A small antibody domain faces a mixed chemical problem at this site: arginines and glutamates that need polar partners lie beside prolines, leucines and alanines that offer only hydrocarbon. The target is a MarR family DNA-binding transcriptional regulator from Hyphomicrobiales, and the binder is a nanobody, numbered sequentially along its chain. Every structure and outcome here is a computed prediction, and none has been measured.

Target sequence: MTSTPDDAAVSAWVALARAYRLAFATFEARLKAENLPPMAWYDALWELEKAGEAGLRPFELEQAMLFEQYNLSRLVERLARAGLVERCPCPEDRRGQVLSITAEGKATRARMWRVYGAALAETIGGRLDDGELRLLADLLRKLG

Starting nanobody: EVQLVESGGGLVQAGGSLRLSCVASGIILSDNAMAWYRQPPGNERDWVATILDEYTLYADSVKGRFTVSRDNAKNTLYLQMNSLEPEDTATYYCWDNENKIWGQGTLVTVSS

This is the structural model for those sequences.
């Protein structure tokens, strides 16, 4: 029936993709300027912080993260090497591990949030009023 | 045998600067995530800074005043400490997170 998309649908998609790319590039640039890790690290640290002392298995972390990771194992390795994440044996699965955030990880996440949050306020938060932001979020939730 | 040896501690007036060094042997320091911790008198050991690859991470209490760096040719980790405050008084330890090895510590005393 509708194999060809409406002009409005194409326009909305292009606008969304461009807004995402610009915002994300801004966040990454601001973090890099402070010698802070990239957004993928923030994503993982935040999900682990929300999980608390229970932590998350790698599969659970992957499902919770906002951004897809081609190689989650490498990301976790780097986080563990930096002392931001701990790996603990999983009693139920002798090959598995439970990941948990360290105090250093929480401090790093909070520092990154001050930079990332400021960038978010300047890009998305500063260009739309509260009503527009709520409407935008509502509209986007209908898409997924 | 992996060893980390800190040096550069001492007595300094508030507002002053010190540079701490940590010389590593038995490892290639640039391959590892390296960190500084400090233990104030009568308190627990607190994280100060970490360096991994190009990333430098800092505790809030030292951001903007302390800089972690390394010199690969000398296999040495540094902590440049500026604008020192009495609250920075502590024994400072070098830490290799990969091998789980502490240095012996170097005492920094910041007087009012």
């Amino acid at each position: 029936m509708t194999s060809t998309p409406d002009d409005a649908a194409v326009s909305a998609w292009v606008a969304l993709a461009r807004a995402y790319r610009l915002a994300f590039a801004t966040f990454e640039a601001r973090l890099k300027a402070e010698n802070l890790p990239p957004m993928a690290w923030y994503d993982a640290l935040w999900e682990l912080e929300k999980a608390g002392e229970a932590g998350l298995r790698p599969f659970e972390l992957e499902q919770a993260m906002l951004f897809e990771q081609y190689n989650l194992s490498r990301l976790v390795e780097r986080l563990a090497r930096a002392g931001l994440v701990e790996r603990c044996p999983c009693p139920e699965d002798r090959r598995g591990q439970v990941l948990s955030i360290t105090a250093e990880g929480k401090a790093t996440r909070a520092r990154m949030w001050r930079v990332y949050g400021a960038a978010l306020a300047e890009t998305i938060g500063g260009r739309l009023d509260d009503g527009e932001l709520r409407l935008l979020a509502d509209l986007l939730r209908k898409l997924g | 045998e992996v060893q980390l040896v800190e040096s550069g501690g001492g007595l300094v007036q508030a507002g002053g600067s010190l540079r701490l060094s940590c010389v590593a042997s038995g490892i290639i320091l640039s391959d590892n995530a390296m960190a500084w911790y400090r233990q104030p008198p009568g308190n627990e050991r607190d994280w100060v800074a970490t360096i991994l690859d190009e990333y430098t991470l800092y505790a809030d209490s030292v951001k903007g005043r302390f800089t972690v760096s390394r010199d690969n040719a000398k296999n040495t980790l540094y902590l440049q400490m500026n604008s020192l405050e009495p609250e920075d008084t502590a024994t400072y330890y070098c830490w290799d997170n990969e091998n789980k090895i502490w240095g012996q510590g170097t005492l920094v005393t910041v007087s009012s």

At the start, the binder's Asp53, Glu98 and Asp60 form salt bridges with target Arg78, Arg81 and Arg114, respectively. Its CDR2 loop lies against nonpolar residues, while its framework reaches the helix bearing target Glu104. Each mutant is compared with the parent sequence, meaning the best design so far. Edited positions always belong to the binder.

The first mutant has valine in place of Ala33, tryptophan in place of Tyr55 and phenylalanine in place of Tyr58, and is predicted to diminish binding sharply. No reliable complex emerges. In the parent, Ala33 of CDR1 grazes target Arg81 and Ala82, Tyr55 of CDR2 rests on target Leu36, Pro37, Pro38 and Trp41, and Tyr58 makes no consistent contact. Extra bulk at either contacting position may be hard to accommodate.

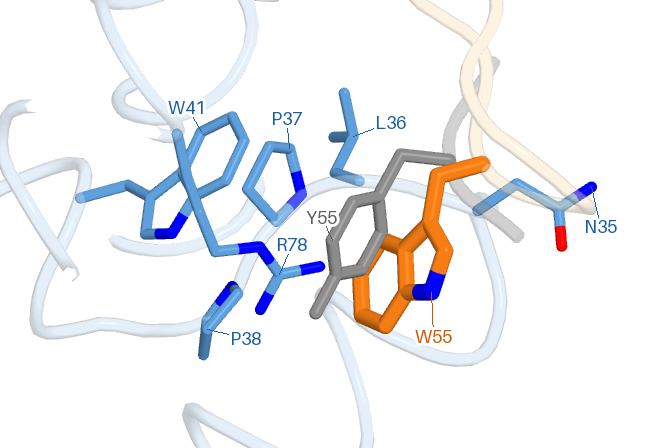
Tryptophan in place of Tyr55, overlaid on the parent's pose near target Pro37, Pro38 and Trp41, with the old side chain gray, the new one orange and target residues blue. The close-ups each come from a single predicted structure, whose polar contacts are dashed; the text goes by what most predictions agree on, which may be fewer bonds.

With serine in place of Thr56 and asparagine in place of Leu57, the mutant is expected to be a much weaker binder. Thr56 shares a backbone hydrogen bond with target Asn35, which serine could in principle keep. Leu57, however, covers target Pro37, Leu84 and Thr108, a largely nonpolar patch that probably suits an amide poorly. The mutant's placement is too uncertain to confirm this.

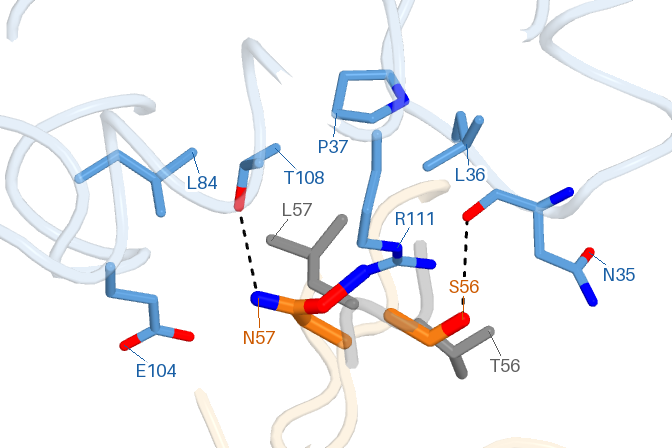
Serine in place of Thr56 and asparagine in place of Leu57, near target Asn35, Pro37 and Leu84.

Glutamine in place of Asp53, together with tryptophan in place of Tyr55, is far inferior by the score. Glutamine lacks the charge that pairs Asp53 with target Arg78, and tryptophan again enlarges the ring lying against the target's prolines. Either could explain why the model finds no convincing arrangement.

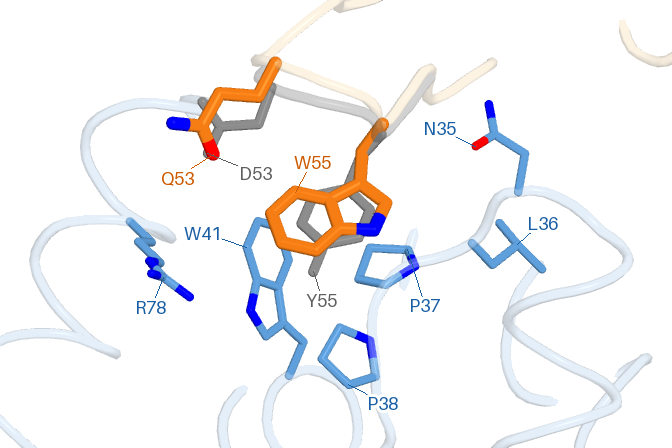
Glutamine in place of Asp53 and tryptophan in place of Tyr55, near target Arg78, Pro38 and Trp41.

Next come threonine in place of Ala33 and tyrosine in place of Leu52, a pair predicted to diminish binding greatly. Both original side chains face target Arg81 and Ala82, with Leu52 of CDR2 making the firmer contact. Enlarging both at once may overfill that space, though the mutant yields no dependable structure to inspect.

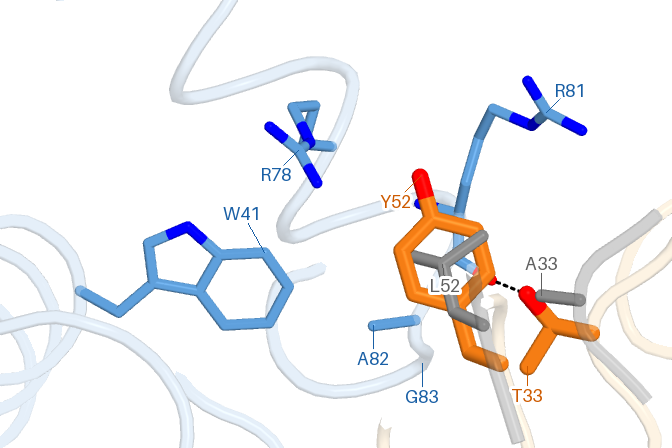
Threonine in place of Ala33 and tyrosine in place of Leu52, near target Arg81 and Ala82.

A mutant with isoleucine in place of Leu29, histidine in place of Asn32 and aspartate in place of Glu98 is expected to be a stronger binder. In CDR1, position 29 still has no stable contact, and position 32 still only brushes target Arg81. In CDR3, Asp98 keeps the salt bridge to Arg81 but gives up the packing that glutamate had. A shorter acid may hold that pairing with less flexibility, but the contacts single out no cause. All three edits enter the parent sequence.

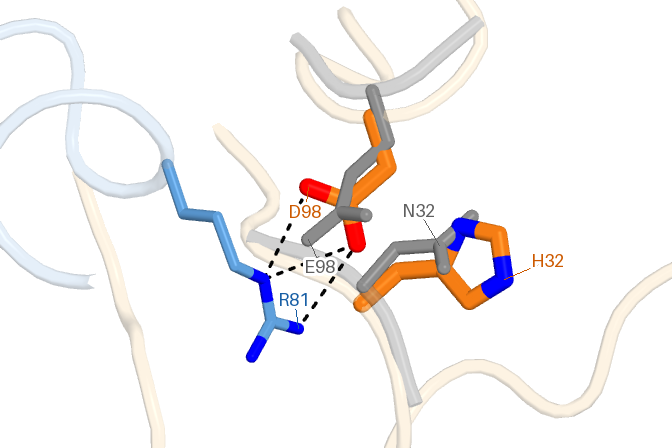
Histidine in place of Asn32 and aspartate in place of Glu98, beside target Arg81.

Putting isoleucine in place of Leu57, aspartate in place of Asn97 and asparagine in place of Asp98 is predicted to diminish binding severely. The complex is no longer modelled with confidence. Asn97 hydrogen-bonds to the backbone of target Ala80 and Arg81, and aspartate cannot donate a bond as the amide can. Asparagine at 98 also forfeits the salt bridge, while isoleucine changes the shape presented to target Pro37 and Leu84.

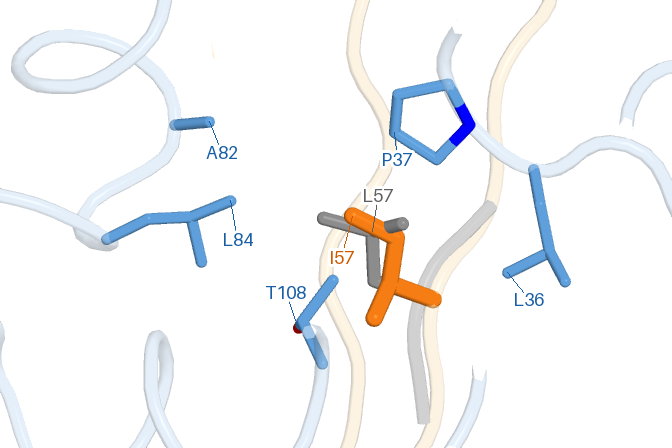
Isoleucine in place of Leu57, overlaid on the parent's pose near target Pro37, Leu84 and Thr108.

Serine in place of Ile29, asparagine in place of His32 and glutamate in place of Asp98 give a mutant that is markedly inferior by the score. The contacts do not explain it: position 29 stays away from the target, position 32 still skims target Arg81, and the salt bridge survives. Undoing two earlier edits may matter, as may an effect of serine on the shape of CDR1.

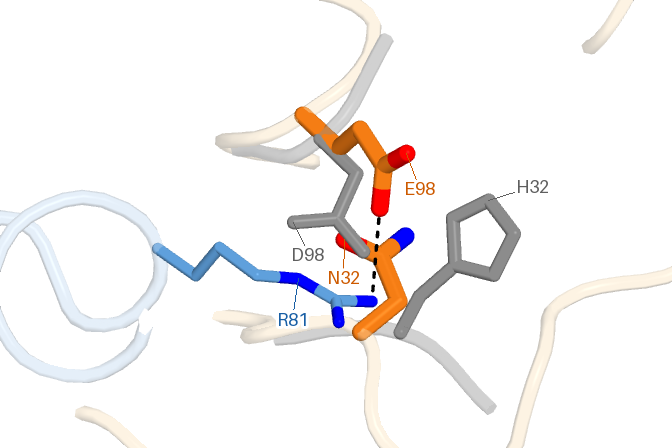
Asparagine in place of His32 and glutamate in place of Asp98, beside target Arg81.

A much weaker binder is expected from glutamate in place of Asp53 and glutamine in place of Asp98. Glu53 preserves the salt bridge to target Arg78. Gln98 packs against target Arg81 and hydrogen-bonds to it, but has no charge to offer. The lost ion pair is a plausible cause, although the longer acid at 53 could contribute.

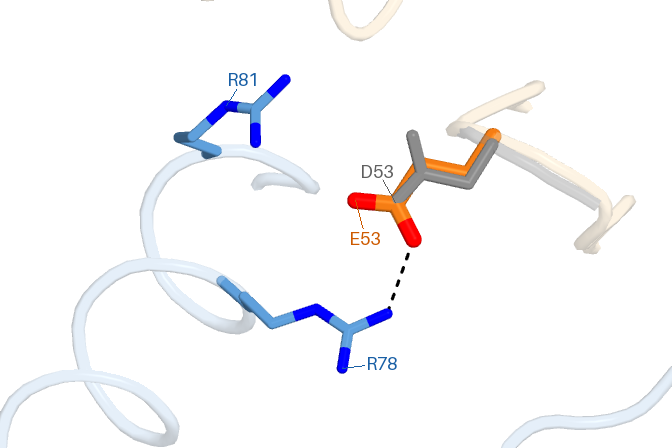
Glutamate in place of Asp53, with target Arg78 and Arg81.

Combining tyrosine in place of Leu52, histidine in place of Tyr55 and proline in place of Asp98 is predicted to diminish binding steeply. No trustworthy pose remains. Tyrosine adds bulk where leucine meets target Ala82, and histidine offers the target's prolines a smaller, more polar ring. Proline removes the acid facing target Arg81 and constrains the CDR3 backbone, so the blame cannot be assigned.

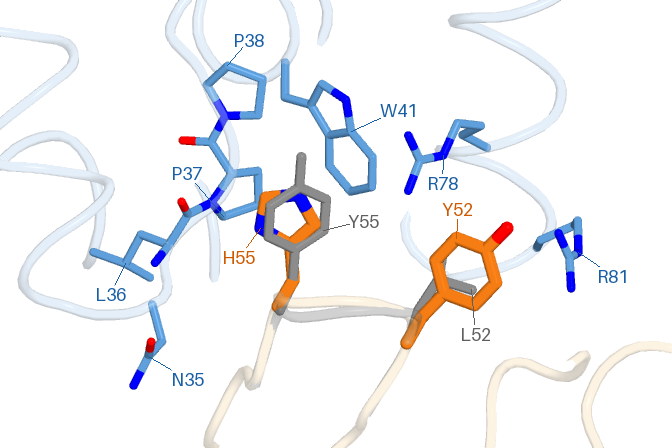
Tyrosine in place of Leu52 and histidine in place of Tyr55, overlaid on the parent's pose near target Pro37, Trp41, Arg78 and Arg81.

Glycine in place of Ala33, paired with tyrosine in place of Leu52, is predicted to boost binding. Where the parent's leucine touches only target Ala82, tyrosine also lies against target Arg78 and Arg81, and aromatic rings generally pack well on arginine. Gly33 keeps a faint contact with Arg81, while the backbone bond between binder Thr56 and target Asn35 is lost. Since Tyr52 fares badly in mutants with alanine or threonine at 33, glycine may be making room for it. Both edits are carried into the parent sequence.

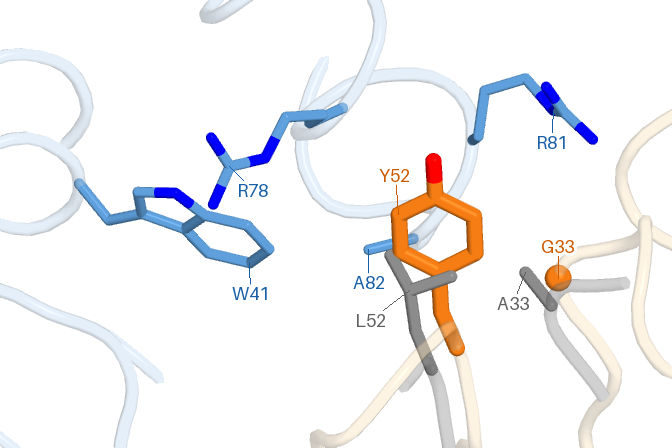
Glycine in place of Ala33 and tyrosine in place of Leu52, near target Arg78, Arg81 and Ala82.

The mutant carrying glutamate in place of Asp31 and lysine in place of Leu57 is far inferior by the score. It settles into no clear position. The hydrogen bond from Asp31 of CDR1 to target Arg81 involves backbone, so it need not depend on the acid's length. Lysine seems the likelier problem, because it brings a charge to nonpolar target Pro37 and Leu84.

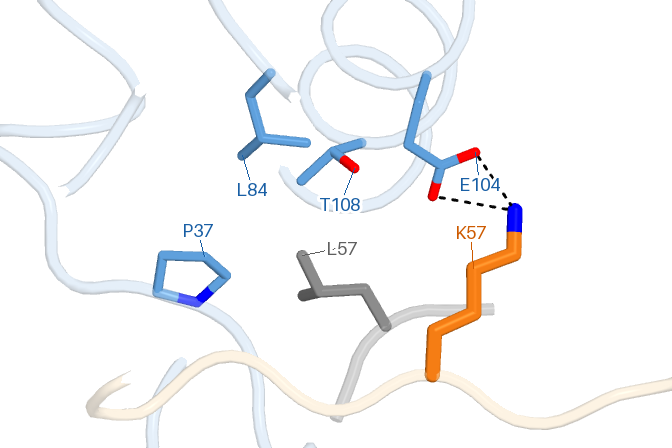
Lysine in place of Leu57, near target Pro37, Leu84, Glu104 and Thr108.

Restoring leucine in place of Ile29 and leucine in place of Tyr52 leaves predicted binding essentially unchanged. Position 29 remains out of contact. Leu52 now reaches the same target residues as tyrosine, Arg78, Arg81 and Ala82, and binder Thr50 gains a contact with Ala82. This suggests that the ring is dispensable and that Gly33 helps either side chain settle in. The parent sequence keeps Ile29 and Tyr52.

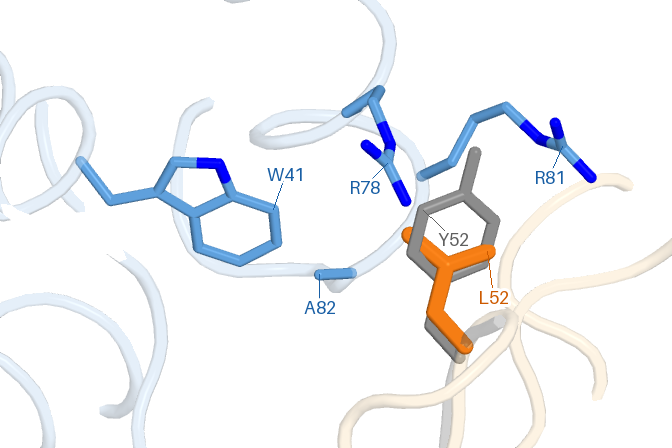
Leucine in place of Tyr52, near target Arg78, Arg81 and Ala82.

With phenylalanine in place of Tyr52 and asparagine in place of Asp98, the mutant is expected to be a weaker binder. Phe52 retains the tyrosine's contacts and adds target Trp41. Asn98, in contrast, hardly reaches target Arg81, where aspartate both packs and forms a salt bridge. The missing charge is the more likely cause, although the tyrosine's hydroxyl is lost too.

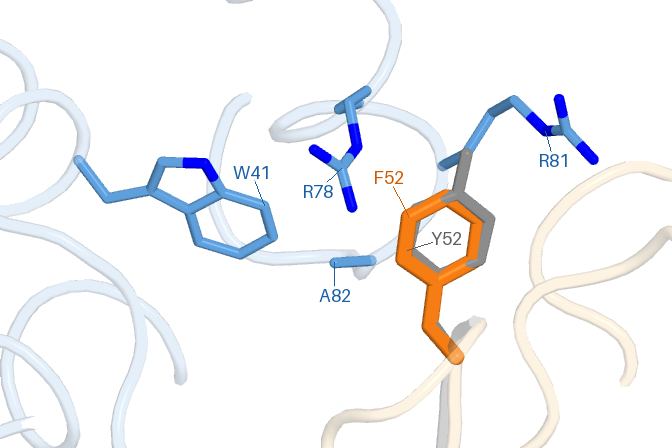
Phenylalanine in place of Tyr52, near target Trp41, Arg78, Arg81 and Ala82.

A large drop in binding is predicted for glutamate in place of Asp31, tryptophan in place of Tyr52 and aspartate in place of Ala59. The model cannot place this mutant reliably. Tryptophan may be too large for the space by target Arg78 and Arg81. Ala59 of CDR2 only grazes target Arg111, and any attraction an acid brings there fails to offset the loss. Glu31 has now appeared in two poorly ranked mutants and cannot be cleared.

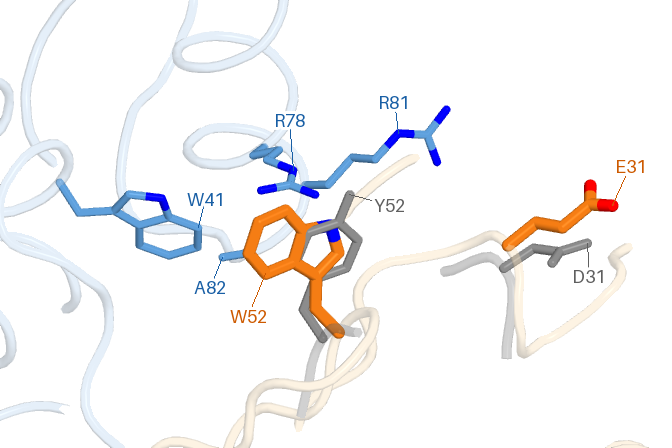
Glutamate in place of Asp31 and tryptophan in place of Tyr52, near target Arg78, Arg81 and Ala82.

Threonine in place of Gly33, along with asparagine in place of Tyr55, is heavily inferior by the score. Again there is no credible complex. Threonine puts a branched side chain where glycine sits close to target Arg81, and asparagine removes the ring covering target Pro37, Pro38 and Trp41. Crowding and lost packing could both contribute.

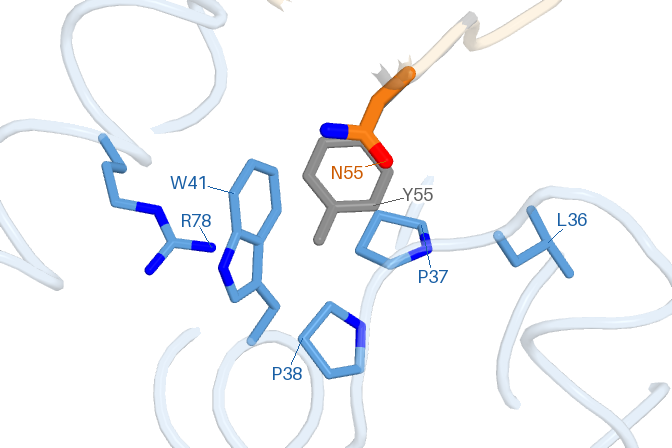
Asparagine in place of Tyr55, overlaid on the parent's pose near target Pro37, Pro38 and Trp41.

The best design overall has isoleucine in place of Leu29, histidine in place of Asn32, glycine in place of Ala33, tyrosine in place of Leu52 and aspartate in place of Glu98. It is expected to be a much stronger binder than the starting nanobody, with an interface modelled at moderate confidence.

Final nanobody: EVQLVESGGGLVQAGGSLRLSCVASGIIISDHGMAWYRQPPGNERDWVATIYDEYTLYADSVKGRFTVSRDNAKNTLYLQMNSLEPEDTATYYCWDNDNKIWGQGTLVTVSS

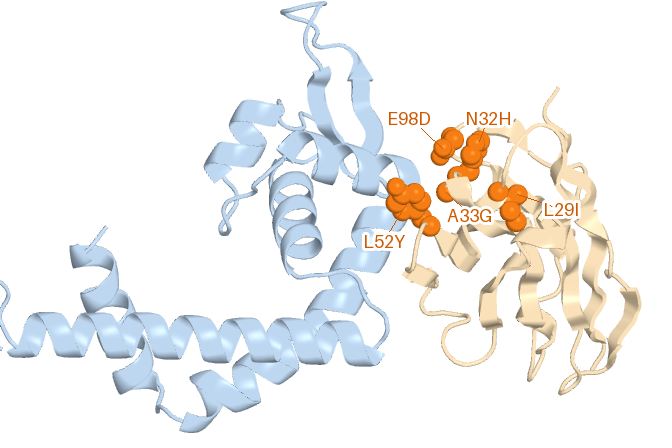
The whole final complex, with the target pale blue, the binder pale orange and side chains that differ from the start shown as orange spheres.

The predictions favor a binder organized around target Arg81. That means an acid at binder position 98, preferably aspartate, with Asp31 hydrogen-bonding nearby and the amide of Asn97 meeting the target backbone. They also favor glycine at 33 beside tyrosine or leucine at 52, which packs on target Arg78, Arg81 and Ala82.

On the nonpolar patch, they favor keeping binder Tyr55 over target Pro37, Pro38 and Trp41, and Leu57 against target Pro37 and Leu84, with Thr56 hydrogen-bonded to target Asn35. The framework, left unedited, completes the modelled interface: Tyr37 and Trp47 meet target Glu104, Asp60 pairs with target Arg111 and Arg114, and Lys63 lies against Arg111.

The edits to avoid, as far as these combined changes can tell, are neutral residues at 98, branched side chains at 33, tryptophan at 52, and replacements for Tyr55 or Leu57, especially polar or charged ones.